Engineer: The target is an HTH marR-type domain-containing protein, or possibly one domain of it: MTFDKTTSAGYLVNHMARLFAGALRDSVAELGLTPGTFPAMLELWAQDGLTQADLTRRLDIEQATMARTLARMQRDGLILRRPDPDDARRSLIYLTEHGRALHGPATDRAQQVNRRALAQLSPEERRAFINTAQRVIDALRPS

The starting binder is a nanobody, numbered sequentially along the chain: DVQLVESGGGLVQPGGSLRLSCAASESPVYSYTNAWYRQGPGEQRELVAVILTTGYTLYADSVKGRFTISRDNAKNMVYLLMSNLRPEDTAVYYCNRNEDSPWGQGTQVTVSS

Backbone model:
């Protein structure tokens, strides 16, 4: 079978990811957030007090990339680190009050991007798109 | 390293206005997120208003529509304009750039009939 980019799932998904990232970047830039920091913020809005290892595992990114992202978030005043009372060798990551206050505005803007991206799809097509994407992610995740 | 000095507090009647000032000695106010916090008697310190480096502002629900945060880059100042003050706004007000920076002495705002 000859490789055809117009029907290649990997090619199409990577192109889509770049377009989503660009739209998200534009939408949340005013809030001081980026496509790089937004996934970590989503995890922390749902559950505070995570370690770097917890975030790396949840987001399927490399430790070095997560470390740089967290350093940027800390420099920007979005997070604080506190020693783990049960293990002084590691730190727990908490949102600042500033970081917590961004939850509503940031998710509203991300939802607007999603609505725009999926506007041409029927409700059934939107559900199928999301379900299929989740199954593909699970298939690619290391076990 | 960063010195932030609060001023402008005082005694005011309900419905009155005050403008608080936050003076920064060296670091440009436009390079950092700046925020106002307050602590009432026997209460925990709470976030009141934020101005991001981008100029975007956030407010606590209790002060929306009544308070305005702003900055003057030339004077290196951050302001909190408080309008339609209520007795519940009585507190020591602090400015800070993040929760890890040292807190100043603050400025007392008292709203009483």
């Amino acid at each position: 079978m000859t490789f055809d980019k117009t029907t290649s799932a990997g090619y199409l998904v990577n192109h889509m990811a770049r377009l989503f990232a660009g739209a998200l970047r534009d939408s949340v830039a005013e809030l001081g957030l980026t496509p790089g920091t937004f996934p970590a913020m989503l995890e922390l809005w749902a559950q505070d007090g995570l370690t770097q290892a917890d975030l790396t595992r949840r987001l399927d990114i490399e430790q070095a990339t997560m470390a740089r992202t967290l350093a940027r978030m800390q420099r920007d005043g979005l997070i604080l680190r506190r020693p783990d009372p049960d293990d002084a060798r590691r730190s727990l990551i908490y949102l600042t009050e500033h970081g917590r206050a961004l939850h509503g505005p940031a998710t509203d803007r991300a939802q607007q991007v999603n609505r725009r991206a999926l506007a041409q799809l029927s409700p059934e097509e939107r559900r199928a798109f999301i379900n299929t994407a989740q199954r593909v992610i699970d298939a690619l995740r290391p076990s | 390293d960063v010195q932030l000095v609060e001023s402008g507090g005082g005694l005011v009647q309900p419905g009155g206005s005050l403008r608080l000032s936050c003076a920064a000695s060296e670091s440009p106010v436009y390079s950092y997120t700046n925020a106002w916090y307050r602590q009432g008697p026997g209460e925990q310190r709470e976030l009141v208003a934020v101005i991001l480096t981008t100029g975007y502002t956030l407010y606590a629900d209790s002060v929306k529509g009544r308070f305005t945060i702003s900055r003057d880059n030339a004077k290196n100042m951050v302001y909190l304009l408080m309008s339609n003050l209520r007795p519940e706004d009585t507190a020591v007000y602090y400015c800070n750039r993040n929760e890890d920076s040292p807190w100043g002495q603050g400025t007392q705002v008292t709203v009483s009939s």

Analyst: Every structure and binding outcome here is a prediction, and none is measured.

Engineer: Does L52M/Y56D strengthen the binder's hold on the target?

Analyst: No, predicted binding gets far weaker. In CDR2, L52 rests against target L31 and H98, and Y56 against target E30 and L31. The mutant has no reliable pose. Aspartate may be repelled by target E30, but either mutation could be responsible.

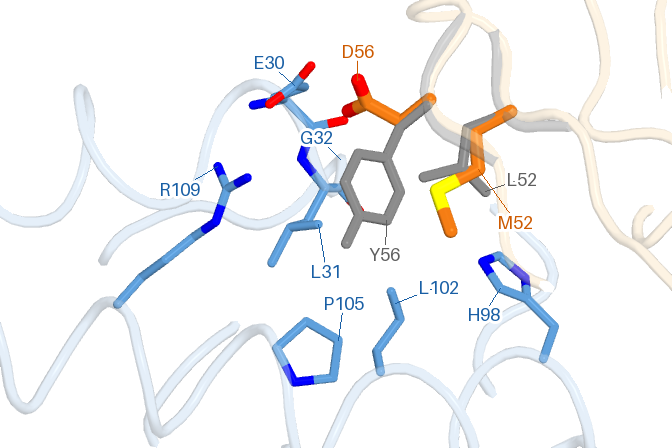
L52M/Y56D overlaid on the parent pose near target E30, L31 and H98, with old side chains gray, new ones orange and target residues blue. Throughout, dashed lines are the polar contacts of just the one model drawn; only those that persist from model to model count as bonds in the text.

Engineer: Does V50T make it bind better?

Analyst: No, it is predicted to bind far worse. V50 in CDR2 lies against target H98, and with threonine no dependable complex emerges. The two side chains are similar in size, so this spot probably needs a nonpolar surface.

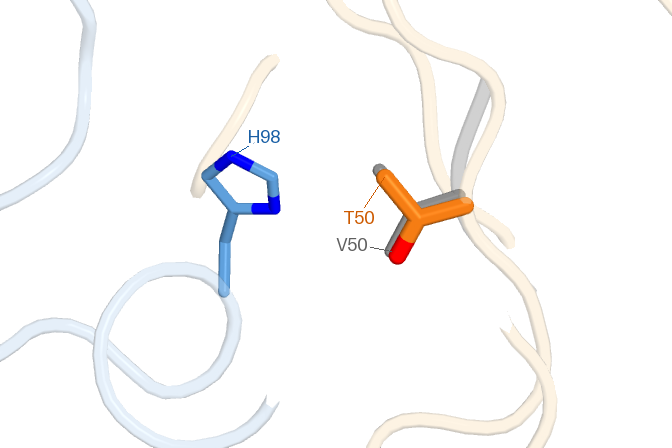
V50T beside target H98.

Engineer: What's the likely effect of Y30E/E99P?

Analyst: Likely a gain in binding. Binder position 30 in CDR1 makes no steady contact either way. E99 in CDR3 touches target T96 and E97, hydrogen-bonding to the E97 backbone despite their like charges. Proline instead sits against target L80 and T96. Binder N98 gains a hydrogen bond to the target Q74 backbone, and binder D100 a salt bridge with target R82. Proline may shape the loop favorably, though the mutations aren't separated. This becomes the parent sequence.

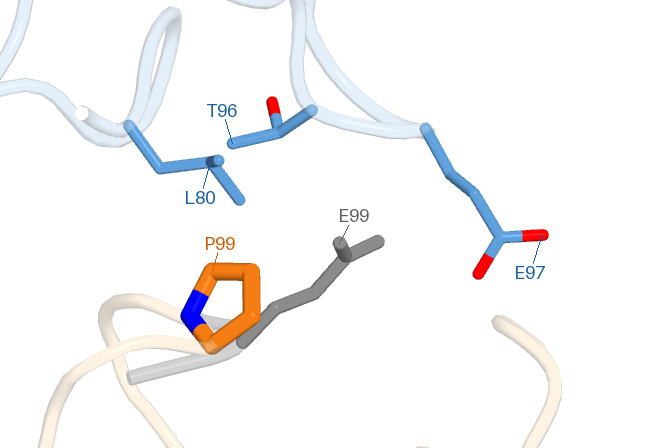
E99P with target L80, T96 and E97.

Engineer: Does V29I/E30S/P99E strengthen binding?

Analyst: No, modelled binding gets weaker. Neither CDR1 position has a steady contact, before or after. Glutamate at 99 leaves target L80 and returns to the like-charged target E97, while binder N98 loses its bond to target Q74. That points toward position 99 without isolating it.

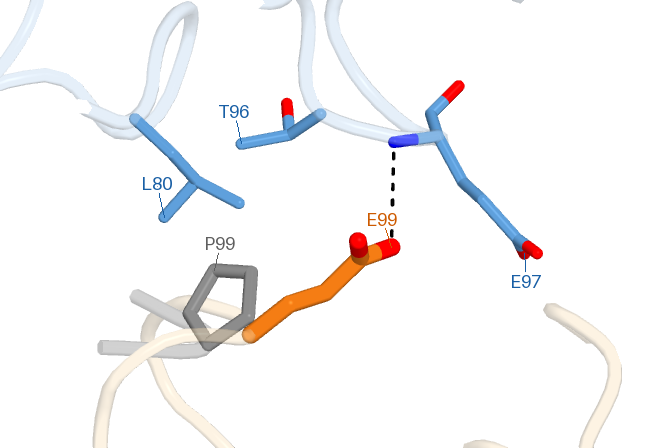
P99E with target L80, T96 and E97.

Engineer: Does T54L/L58T bind any better?

Analyst: No, far worse in the prediction, with no trustworthy pose. In the parent's CDR2, T54 hydrogen-bonds to the target E30 backbone and L58 meets target L102. Leucine at 54 lacks the hydroxyl, and threonine at 58 offers less hydrophobic surface. Either could matter.

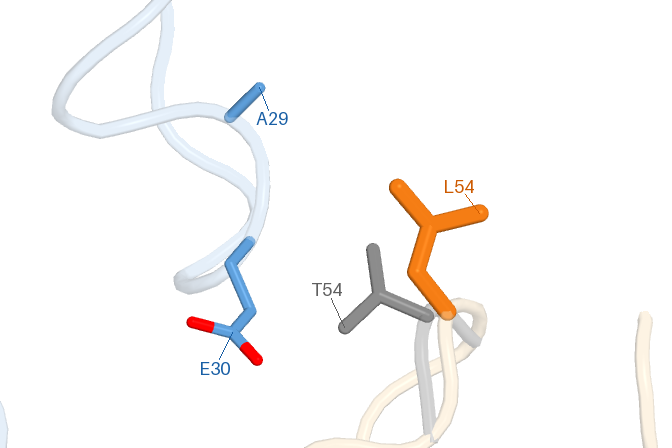
T54L overlaid on the parent pose near target A29 and E30.

Engineer: What should I expect from L52M/R97F/D100L?

Analyst: Likely a large loss, and the binder can't be placed reliably. In the parent, L52 contacts target L31 and H98, R97 in CDR3 only grazes target G77, and D100 pairs with target R82. Leucine cannot form that salt bridge, but the blame can't be divided.

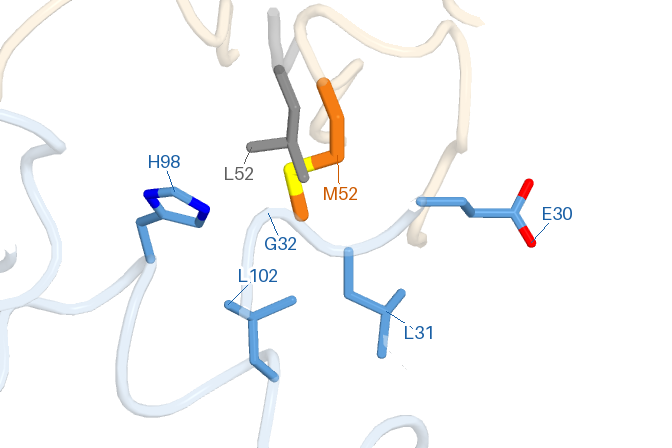
L52M near target L31 and H98.

Engineer: Does L52Y/Y56R/D100Y tighten binding?

Analyst: No, predicted binding is far weaker, with no settled pose. Both residues covering target L31 change, one growing bulkier and one becoming charged, and the acid facing target R82 disappears. Any of these might contribute.

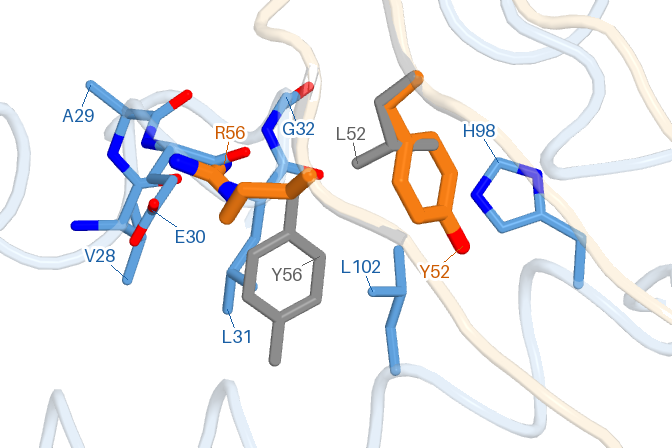
L52Y/Y56R overlaid on the parent pose near target E30, L31 and H98.

Engineer: Does L52I alone make it bind better?

Analyst: Yes, predicted binding goes up. Isoleucine keeps the contact with target L31 and drops the one with target H98. Its branching may fit better here, though the contacts don't explain the gain. L52I joins the parent sequence.

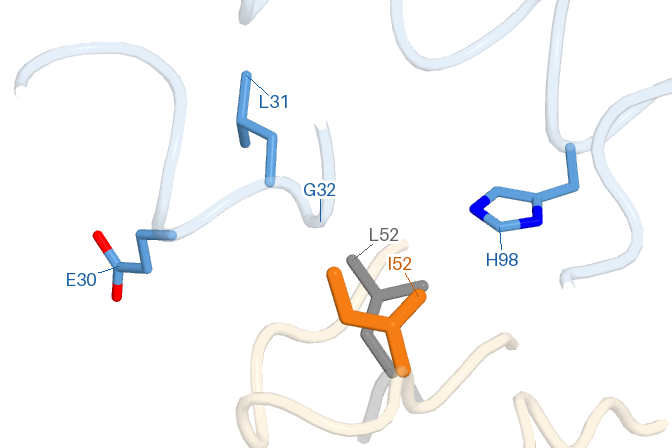
L52I near target L31 and H98.

Engineer: What's the likely effect of N98A?

Analyst: Likely no real change. N98 in CDR3 hydrogen-bonds to the backbone of target Q74 and I79 and touches target G77, whereas alanine just brushes Q74 and G77. Binder T33 also loses contact with target H98. Binder D100 gains a hydrogen bond to target Q74, which may compensate. The parent keeps asparagine.

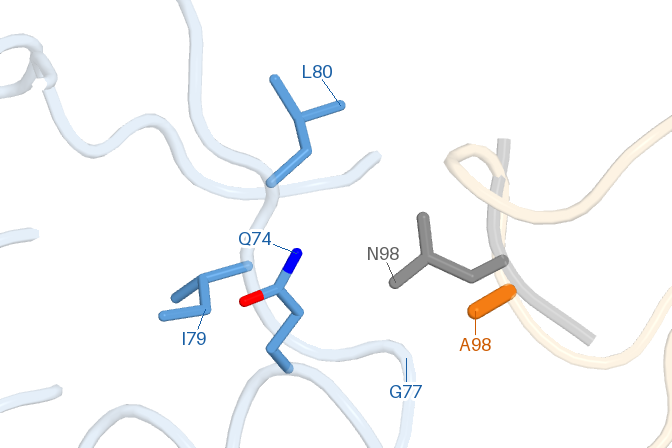
N98A with target Q74, G77 and I79.

Engineer: Does Y56F/L58I/D100E strengthen binding?

Analyst: No, computed binding gets far weaker. F56 and I58 keep the same target partners. E100 gives up the salt bridge with target R82 and a hydrogen bond to the R81 backbone, instead bonding to target Q74 and touching L80. Binder T33 loses its bond to the target D76 backbone, and P99 leaves target L80. The longer acid may fit poorly, but the other mutations aren't cleared.

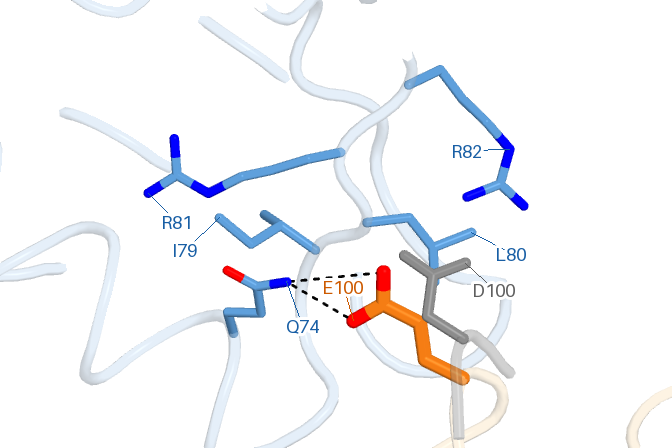
D100E with target Q74, L80, R81 and R82.

Engineer: Does T53W improve binding?

Analyst: Yes, binding goes up in the model. T53 in CDR2 has no steady contact, while tryptophan reaches target G32 and D76. Its broad ring probably covers unused surface, outweighing the lost bond between binder T33 and the target D76 backbone. W53 is carried forward.

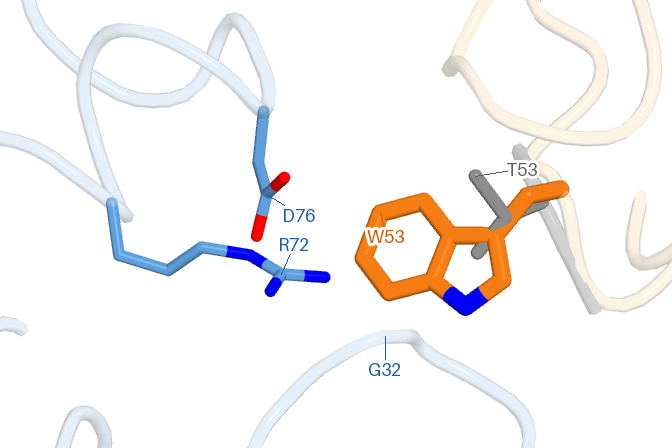
T53W with target G32, R72 and D76.

Engineer: What is Y56K likely to do?

Analyst: Likely a large loss, leaving no credible pose. Lysine might seem to complement target E30, but it removes the ring lying against E30 and L31. That packing probably matters more than a possible charge pair.

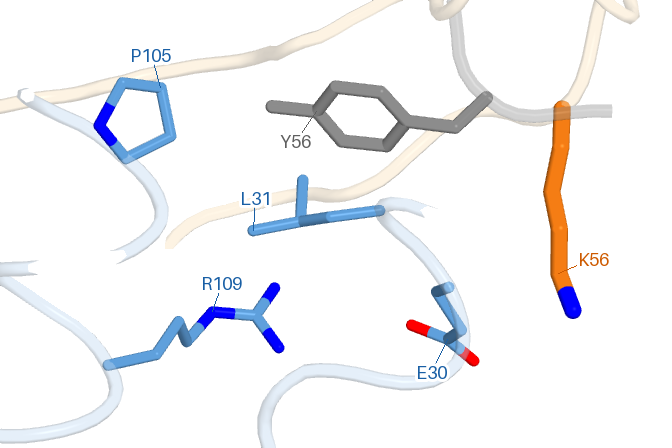
Y56K near target E30, L31 and R109.

Engineer: Does L58E/N98Y/D100W strengthen the interaction?

Analyst: No, it is predicted to be far weaker, and the pose is uncertain. The candidate replaces the leucine facing target L102 with an acid. Bulky rings replace N98, which bonds to target Q74 and I79, and D100, which pairs with target R82. No single cause can be picked out.

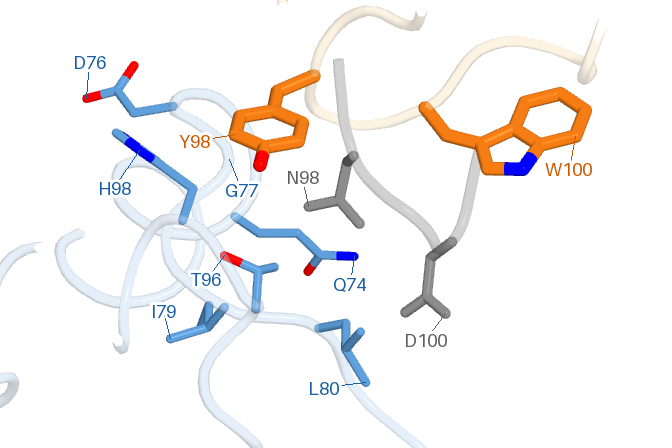
N98Y/D100W near target Q74, G77, I79 and L80.

Engineer: Does D100Y by itself bind better?

Analyst: No, it is expected to bind worse. Tyrosine keeps the target L80 contact and R81 backbone bond and adds contact with Q74, but loses the R82 salt bridge. Binder Y32 also leaves target R75, and binder N98 loses its target Q74 bond and G77 contact. The extra bulk apparently doesn't repay those losses.

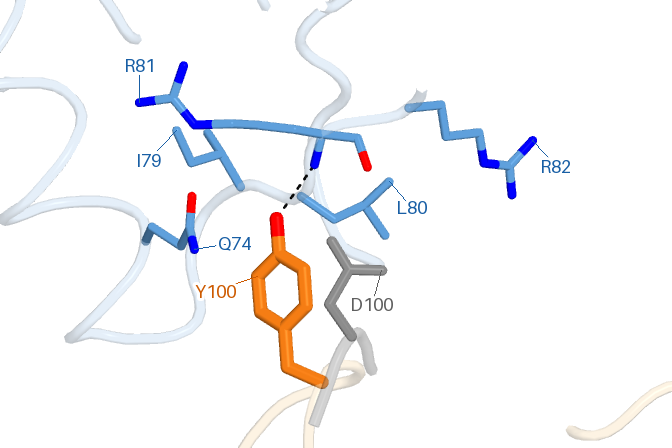
D100Y with target Q74, L80, R81 and R82.

Engineer: What's the likely effect of P99Q?

Analyst: Likely a loss in binding. Glutamine keeps target T96 but trades L80 for E97, bonding to its backbone as glutamate does. Binder N98 loses both bonds to the target backbone, and binder Y32 leaves target R75. Glutamine is neutral, so proline's advantage probably involves loop shape, beyond avoiding repulsion.

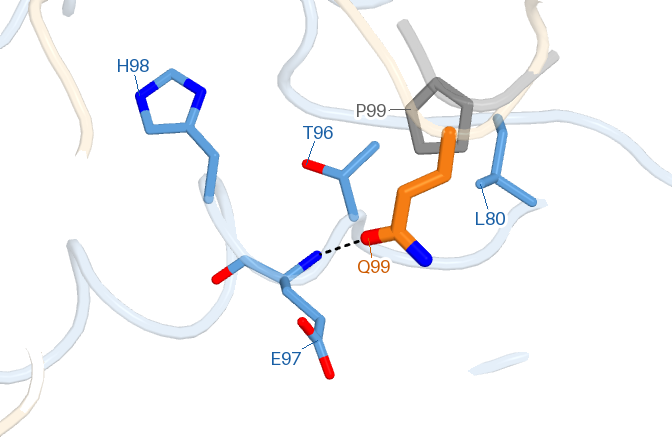
P99Q with target L80, T96 and E97.

Engineer: Does Y32W/T33S/N98H strengthen binding?

Analyst: Yes, predicted binding is stronger. In CDR1, W32 keeps tyrosine's contact with target R75, while S33 only skims target D76 and H98, loosening threonine's contact with the latter. Binder H98 keeps the target I79 backbone bond, loses the Q74 one, and nestles against target Q74, G77 and L80. Binder P99 and D100 leave target L80, and D100 loses its target R81 bond. The new rings may pack better, but none of the three earns individual credit. All are kept.

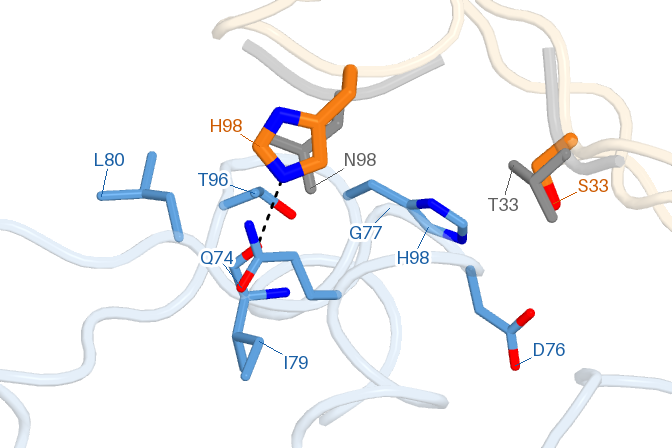
N98H/T33S near target Q74, D76, G77, I79 and L80.

Engineer: Which design is best overall?

Analyst: That last candidate, carrying Y30E/Y32W/T33S/L52I/T53W/N98H/E99P. It is predicted to bind far better than the start, with a confidently modelled interface: DVQLVESGGGLVQPGGSLRLSCAASESPVESWSNAWYRQGPGEQRELVAVIIWTGYTLYADSVKGRFTISRDNAKNMVYLLMSNLRPEDTAVYYCNRHPDSPWGQGTQVTVSS

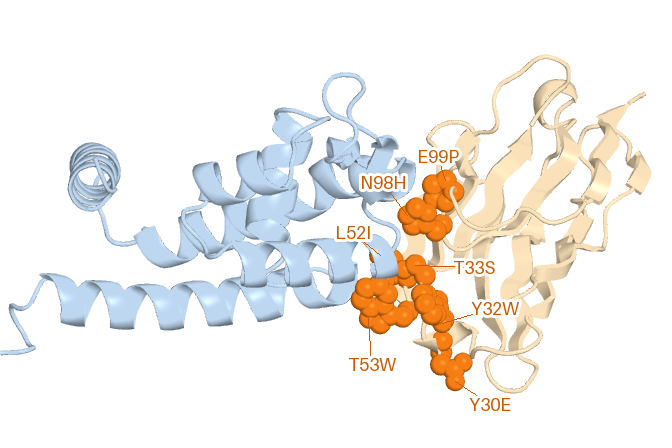
The final complex, with the target pale blue, the binder pale orange and side chains that differ from the start as orange spheres.

Engineer: What does this target want from a binder?

Analyst: The predictions favor a largely hydrophobic CDR2 against the target's helices: V50 on target H98, I52 on L31, W53 on G32 and D76, Y56 on E30 and L31, and L58 on L102. Binder T54 hydrogen-bonds to the target E30 backbone, and framework L47 bonds through its backbone to target E97. Single mutations support the choices at 50, 52, 53 and 56, while 54 and 58 change only in combinations.

In CDR3, they favor proline at 99 beside target T96 and aspartate at 100 paired with target R82. Histidine at binder 98 and tryptophan at 32, against target R75, succeed as part of a group, though 98 also tolerates alanine.

They argue against threonine at 50, lysine and perhaps other charges at 56, glutamine or glutamate at 99, and giving up aspartate at 100.